Engineer: The target is a Retrotransposon gag domain-containing protein from Phytophthora: MRAEAQSAAQASATNTASFAARPTTTKPVKMSVPTFDGKDSDSLVFWVREIEIALSAGQIYDARAQVAFALSNLGGRARAWAMACETATPGYFTSWSFMEQELRSTFLLANVAYRHRSSF

The starting minibinder is: NSYSNYSDEELEVLREILEKHSELKAAYKAAEESGNEEAYEPEIKALRRKFDEALDKFVELQQ

Analyst: All structures and binding effects here are computed estimates, unconfirmed by experiment.

Engineer: Binder His21, in helix 1, rests against target Trp81 and hydrogen-bonds to Thr106. What's the likely effect of His21→Leu?

Analyst: Likely a gain in binding, so this becomes the incumbent. Leucine only grazes target Trp81, Cys85 and Thr106. This largely nonpolar patch may suit it better than polar histidine, despite the lost hydrogen bond.

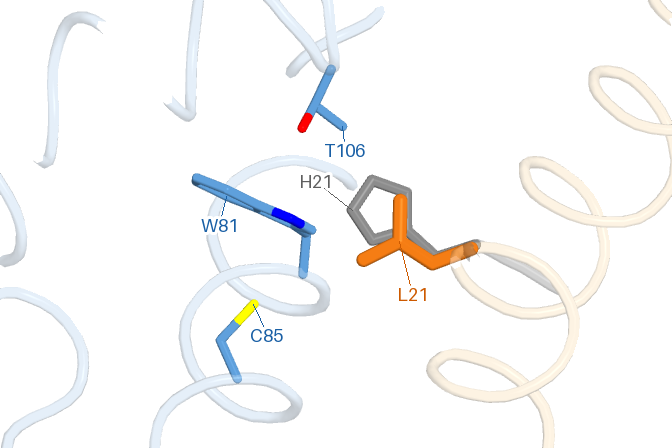
His21→Leu, old side chain gray and new orange, with target Trp81, Cys85 and Thr106 in blue. Only one of the repeated predictions is pictured each time, with dashes for its possible hydrogen bonds; the text goes by what most predictions agree on, which may be fewer bonds.

Engineer: Binder Lys25 and Asp56 form salt bridges with target Glu102 and Arg77, while Glu41 touches target Val112. Is Lys25→Tyr/Glu41→Asp/Asp56→Glu harmful or helpful?

Analyst: Very harmful, apparently, and no reliable pose is predicted. Disturbing both salt bridges could contribute, but no substitution is isolated.

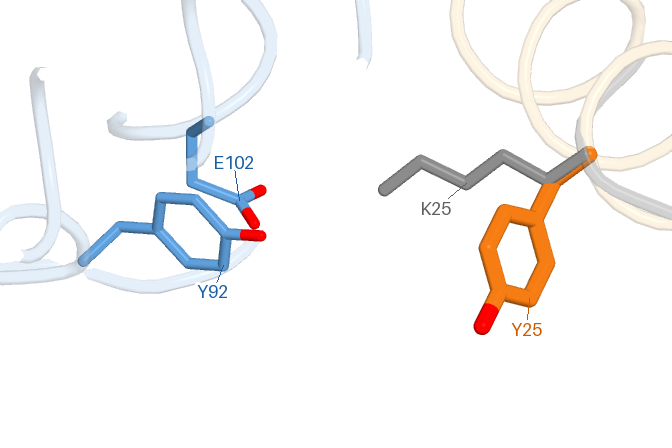
Lys25→Tyr laid onto the earlier pose, near target Tyr92 and Glu102.

Engineer: Binder Tyr6 touches target Met83, Leu18 meets target Ala84 and Ala88, and Asp52 pairs with target Arg77. Does Tyr6→Met/Leu18→Trp/Asp52→Phe undermine what the incumbent does well?

Analyst: No, it is predicted to build on it, and all three carry forward. Met6 keeps target Met83, Trp18 reaches target Cys85, Ala88 and Tyr92, and Phe52 lies against target Arg77 and Phe107. Broader nonpolar burial may outweigh the lost salt bridge, though the credit belongs to the set.

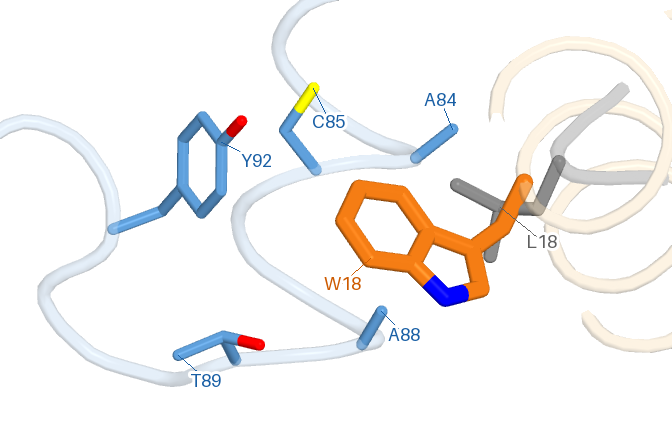
Leu18→Trp beside target Cys85, Ala88 and Tyr92.

Engineer: Binder Phe58, in helix 2, covers target Ala80 and Met83. Should Phe58→Tyr be avoided?

Analyst: Not necessarily; it's predicted to be neutral, and the incumbent stays. Tyrosine keeps only target Ala80, and its hydroxyl seems to add nothing.

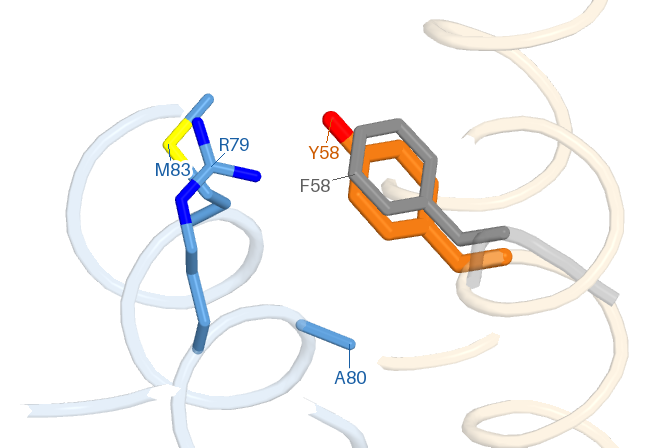
Phe58→Tyr beside target Arg79, Ala80 and Met83.

Engineer: Binder Leu11 grazes target Thr87, Tyr28 grazes target Ser105 and Ala110, and Trp18 reaches target Tyr92. Is Leu11→Glu/Trp18→Tyr/Tyr28→Ser an upgrade?

Analyst: More of a sidegrade in the predictions, so it isn't kept. Tyr18 covers target Ala84, Cys85 and Ala88, suggesting another aromatic can serve. Glu11 and Ser28 make no lasting contact.

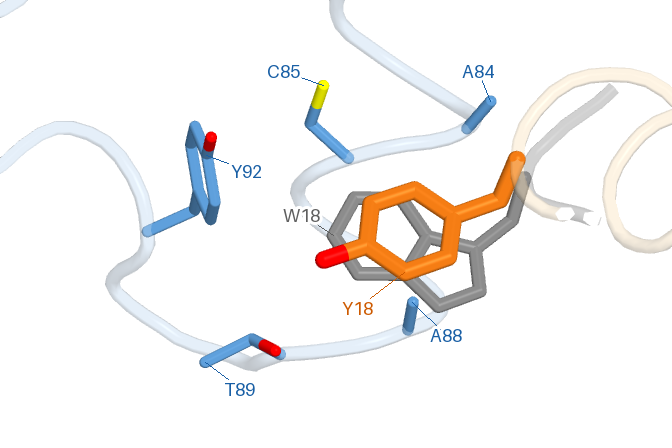
Trp18→Tyr beside target Ala84, Cys85, Ala88 and Tyr92.

Engineer: Binder Leu21 lightly touches target Trp81, Cys85 and Thr106. Does Leu21→Val improve or worsen binding?

Analyst: Neither; it is computed as neutral, and leucine stays. Valine brushes only target Trp81, so nonpolar character may matter more than reach.

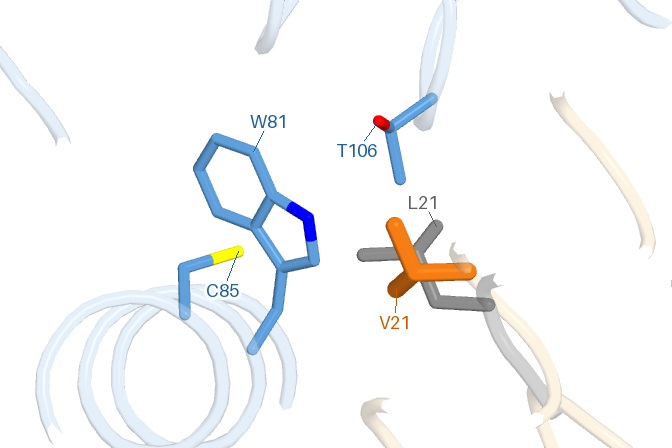
Leu21→Val beside target Trp81, Cys85 and Thr106.

Engineer: Binder Arg48, in helix 2, hydrogen-bonds to the backbone of target Thr106. What's the likely effect of Arg48→Leu?

Analyst: Likely no real change, so arginine remains. Leucine loses that bond and skims target Tyr114 and Arg115, suggesting the bond is dispensable.

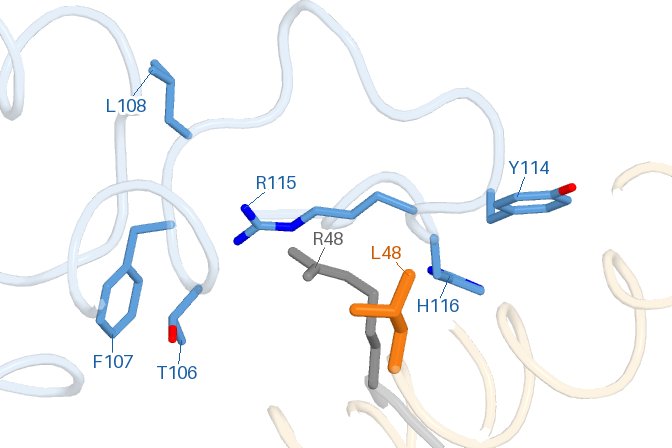
Arg48→Leu near target Thr106, Tyr114 and Arg115.

Engineer: Binder Tyr3 grazes target Met83, Glu86 and Thr87, Leu14 covers target Met83 and Ala84, and Leu55 nestles among target Arg77, Ala80, Trp81 and Phe107. Is Tyr3→Phe/Leu14→Phe/Leu55→Ala harmful or helpful?

Analyst: Very harmful, by prediction. Phe3 has no stable contact, Phe14 adds target Thr87, and Ala55 keeps only target Arg77. Crowding at position 14 or a cavity at 55 could be responsible.

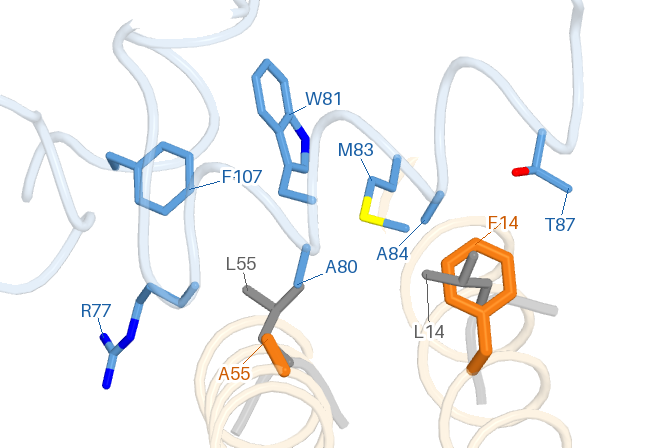
Leu14→Phe/Leu55→Ala with target Arg77, Trp81, Met83 and Thr87.

Engineer: Binder Asn1 brushes target Glu86, Leu14 sits on target Met83 and Ala84, and Leu21 skims target Trp81. Does Asn1→Arg/Leu14→Lys/Leu21→Val undermine the incumbent?

Analyst: Yes, predicted binding falls. Lys14 hydrogen-bonds to target Thr87 but leaves Met83, and Arg1 finds no partner. Since Val21 alone is neutral, I suspect the charge on a nonpolar patch at position 14.

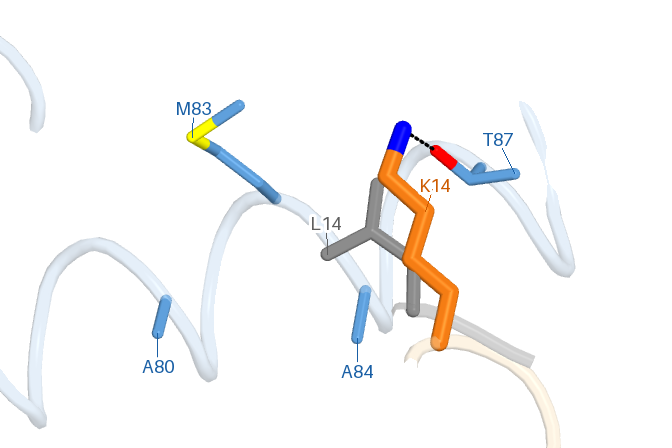
Leu14→Lys beside target Met83, Ala84 and Thr87.

Engineer: Binder Tyr3, in the opening loop, only just reaches target Met83, Glu86 and Thr87. Should Tyr3→Leu be avoided?

Analyst: Not necessarily; it's modelled as neutral, though not adopted. Leucine holds no contact, so the ring probably contributes little.

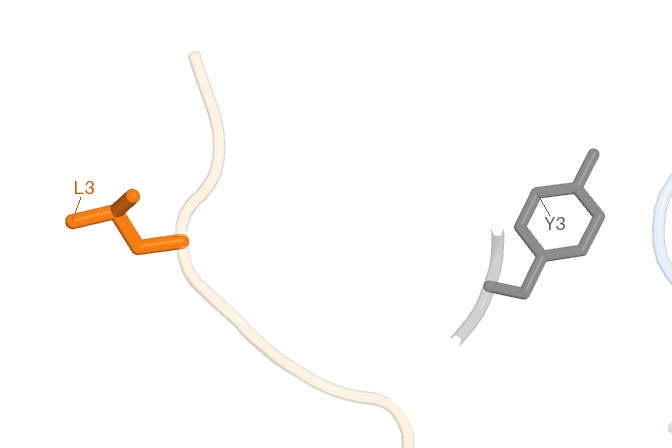
Tyr3→Leu, with the old binder laid onto the new pose.

Engineer: Binder Lys25 bonds with target Tyr92 and Glu102, while Leu14 meets target Met83 and Leu21 grazes target Trp81. Is Leu14→Lys/Leu21→Met/Lys25→Glu an upgrade?

Analyst: No, a steep predicted downgrade, without a dependable pose. Glu25 may repel target Glu102, and Lys14 again brings charge to a nonpolar surface, but their effects can't be separated.

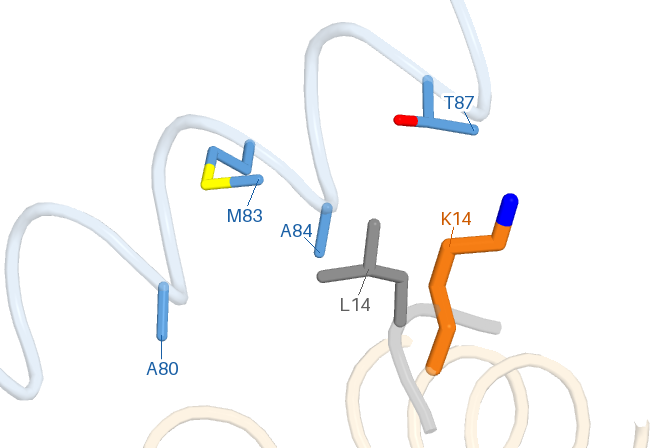
Leu14→Lys with target Ala80, Met83, Ala84 and Thr87.

Engineer: Binder Phe52 lies against target Arg77 and Phe107, with Leu14 on target Met83 and Tyr3 grazing it. Does Tyr3→Phe/Leu14→Phe/Phe52→Met improve or worsen binding?

Analyst: It worsens predicted binding sharply. Met52 keeps both partners and both new rings touch target Thr87, although binder Met6 loses target Met83. These contacts hardly explain the drop, but bulk at position 14 is a recurring suspect.

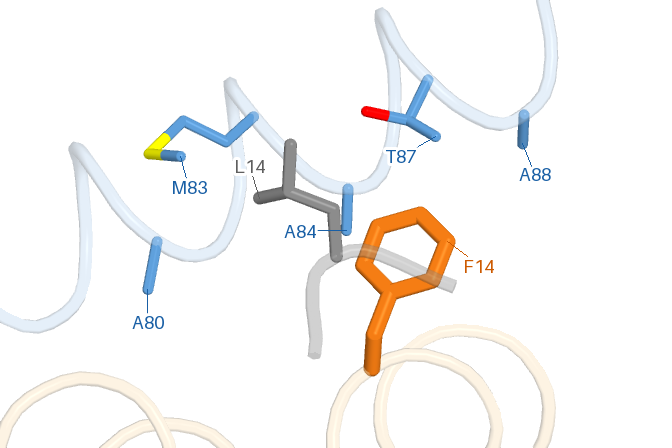
Leu14→Phe beside target Met83, Ala84 and Thr87.

Engineer: Binder Leu55, in helix 2, contacts target Arg77, Ala80, Trp81 and Phe107. What's the likely effect of Leu55→Val?

Analyst: Likely no real change, and leucine stays. Valine retains only target Arg77, so a smaller branched side chain seems sufficient even without the other contacts.

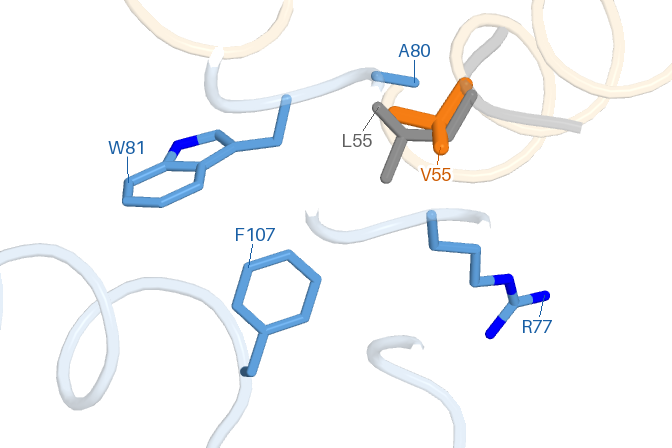
Leu55→Val among target Arg77, Ala80, Trp81 and Phe107.

Engineer: In that same pocket, is Leu55→Phe harmful or helpful?

Analyst: Very harmful, apparently, with no convincing pose predicted. This substitution stands alone, and the rigid ring is probably too large for the space.

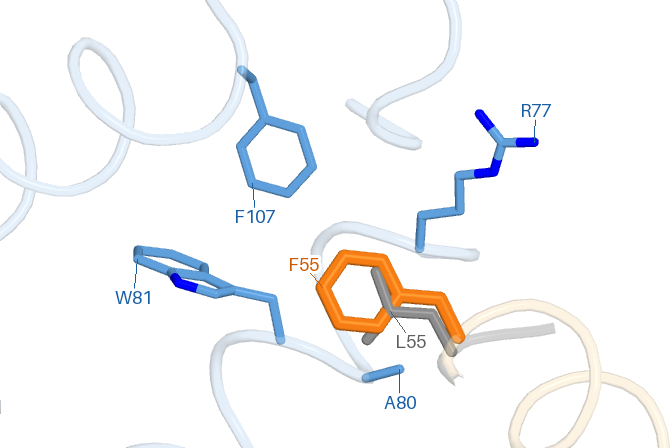
Leu55→Phe among target Arg77, Ala80, Trp81 and Phe107.

Engineer: Binder Tyr3 skims target Met83, Lys25 bonds with target Tyr92 and Glu102, and Glu37 brushes target Val112. Does Tyr3→Phe/Lys25→Gln/Glu37→Met undermine the incumbent?

Analyst: No, it is predicted to keep pace, without replacing it. Phe3 meets target Met83, Met37 meets target Tyr114, and Gln25 grazes target Ser105 and Thr106. The lysine's bonds seem either dispensable or offset by the new packing.

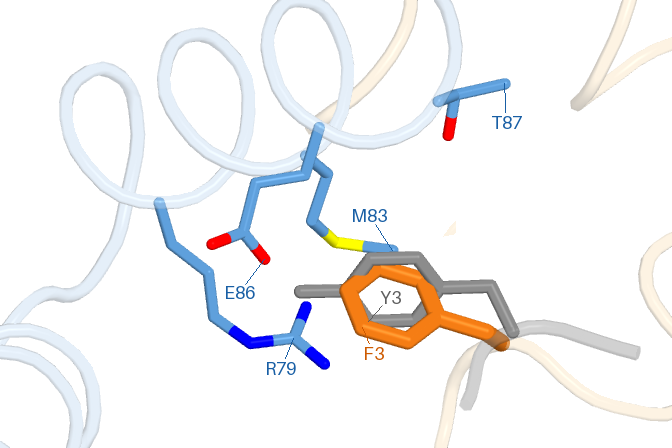
Tyr3→Phe near target Met83, Glu86 and Thr87.

Engineer: Binder Leu11 grazes target Thr87, while Lys25 and Asp56 pair with target Glu102 and Arg77. Should Leu11→Gln/Lys25→Glu/Asp56→Phe be avoided?

Analyst: Yes, computed binding drops steeply. The binder docks differently, with Glu25 pairing with target Arg79, Phe56 against a patch including target Val67 and Leu71, and Gln11 free. The original charge pairs may help set its orientation.

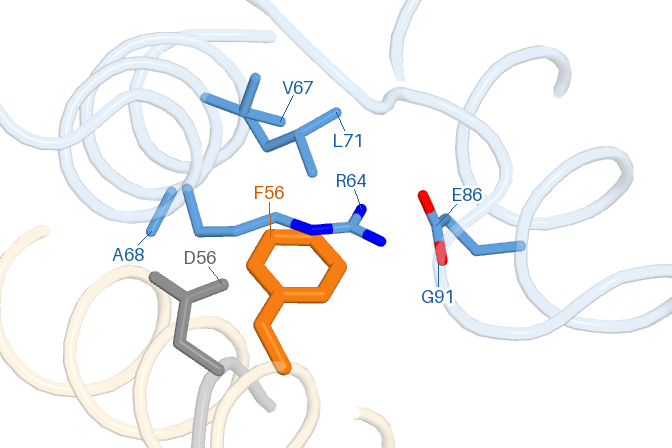
Asp56→Phe near target Arg64, Val67 and Leu71, with the old binder laid onto the new pose.

Engineer: Binder Phe52 and Leu55 share target Arg77 and Phe107, and Val59 rests on target Gly76. Is Phe52→Tyr/Leu55→Arg/Val59→Glu an upgrade?

Analyst: No, a severe predicted downgrade, and no trustworthy pose emerges. All three add polarity to a nonpolar face, and long, charged Arg55 plausibly clashes with target Arg77.

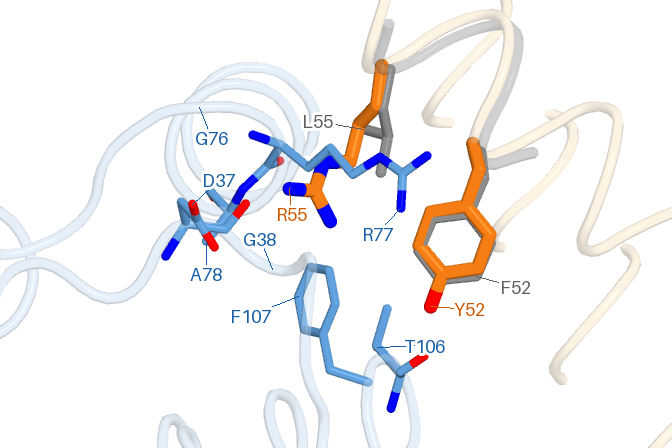
Phe52→Tyr/Leu55→Arg laid onto the earlier pose, near target Gly76, Arg77 and Phe107.

Engineer: Binder Asn1, at the chain's tip, brushes target Glu86. Does Asn1→Gln improve or worsen binding?

Analyst: Neither; the prediction looks neutral, and the incumbent stays. Glutamine makes no lasting contact, as might be expected at a loose terminus.

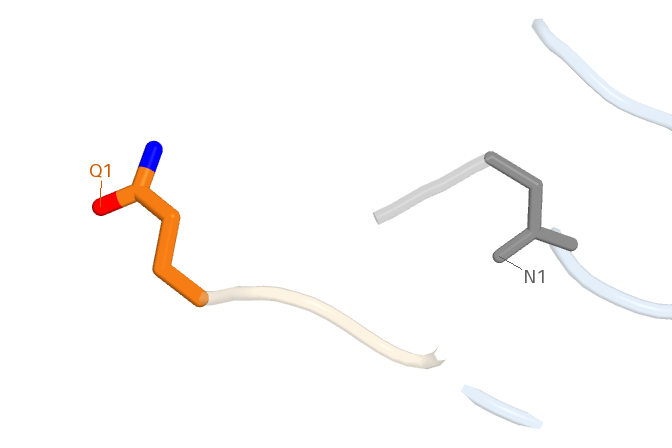
Asn1→Gln, with the old binder laid onto the new pose.

Engineer: Which design is best overall?

Analyst: The one carrying Tyr6→Met/Leu18→Trp/His21→Leu/Asp52→Phe, predicted to bind far better than the start, with a confidently modelled interface: NSYSNMSDEELEVLREIWEKLSELKAAYKAAEESGNEEAYEPEIKALRRKFFEALDKFVELQQ

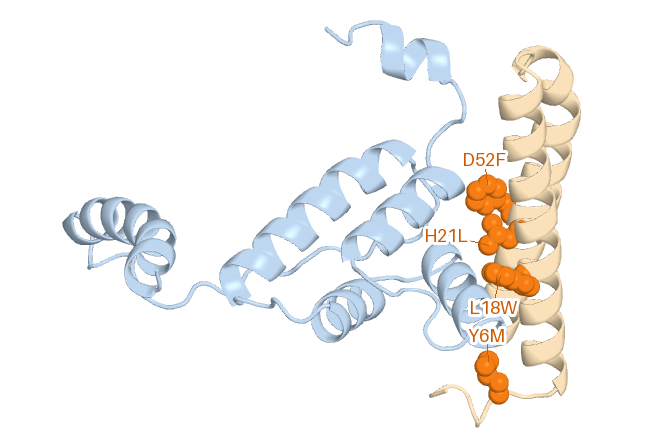
The final complex, target pale blue and binder pale orange, with substituted side chains as orange spheres.

Engineer: What does this target want from a binder?

Analyst: The predictions favor a nonpolar face spanning both binder helices. On helix 1, that means leucine at 14 over target Met83 and Ala84, an aromatic at 18 by target Cys85 and Ala88, and leucine or valine at 21 near target Trp81. On helix 2, they favor keeping Phe51 against target Trp81, Phe52 against target Arg77 and Phe107, leucine or valine at 55, and an aromatic at 58 over target Ala80. Binder Lys25 and Asp56 complement target Glu102 and Arg77, though glutamine at 25 can be tolerated.

They argue most directly against phenylalanine at binder position 55. Less certainly, because those substitutions come in groups, they disfavor alanine or arginine there, lysine or phenylalanine at 14, glutamate at 25, and disturbing both salt bridges together.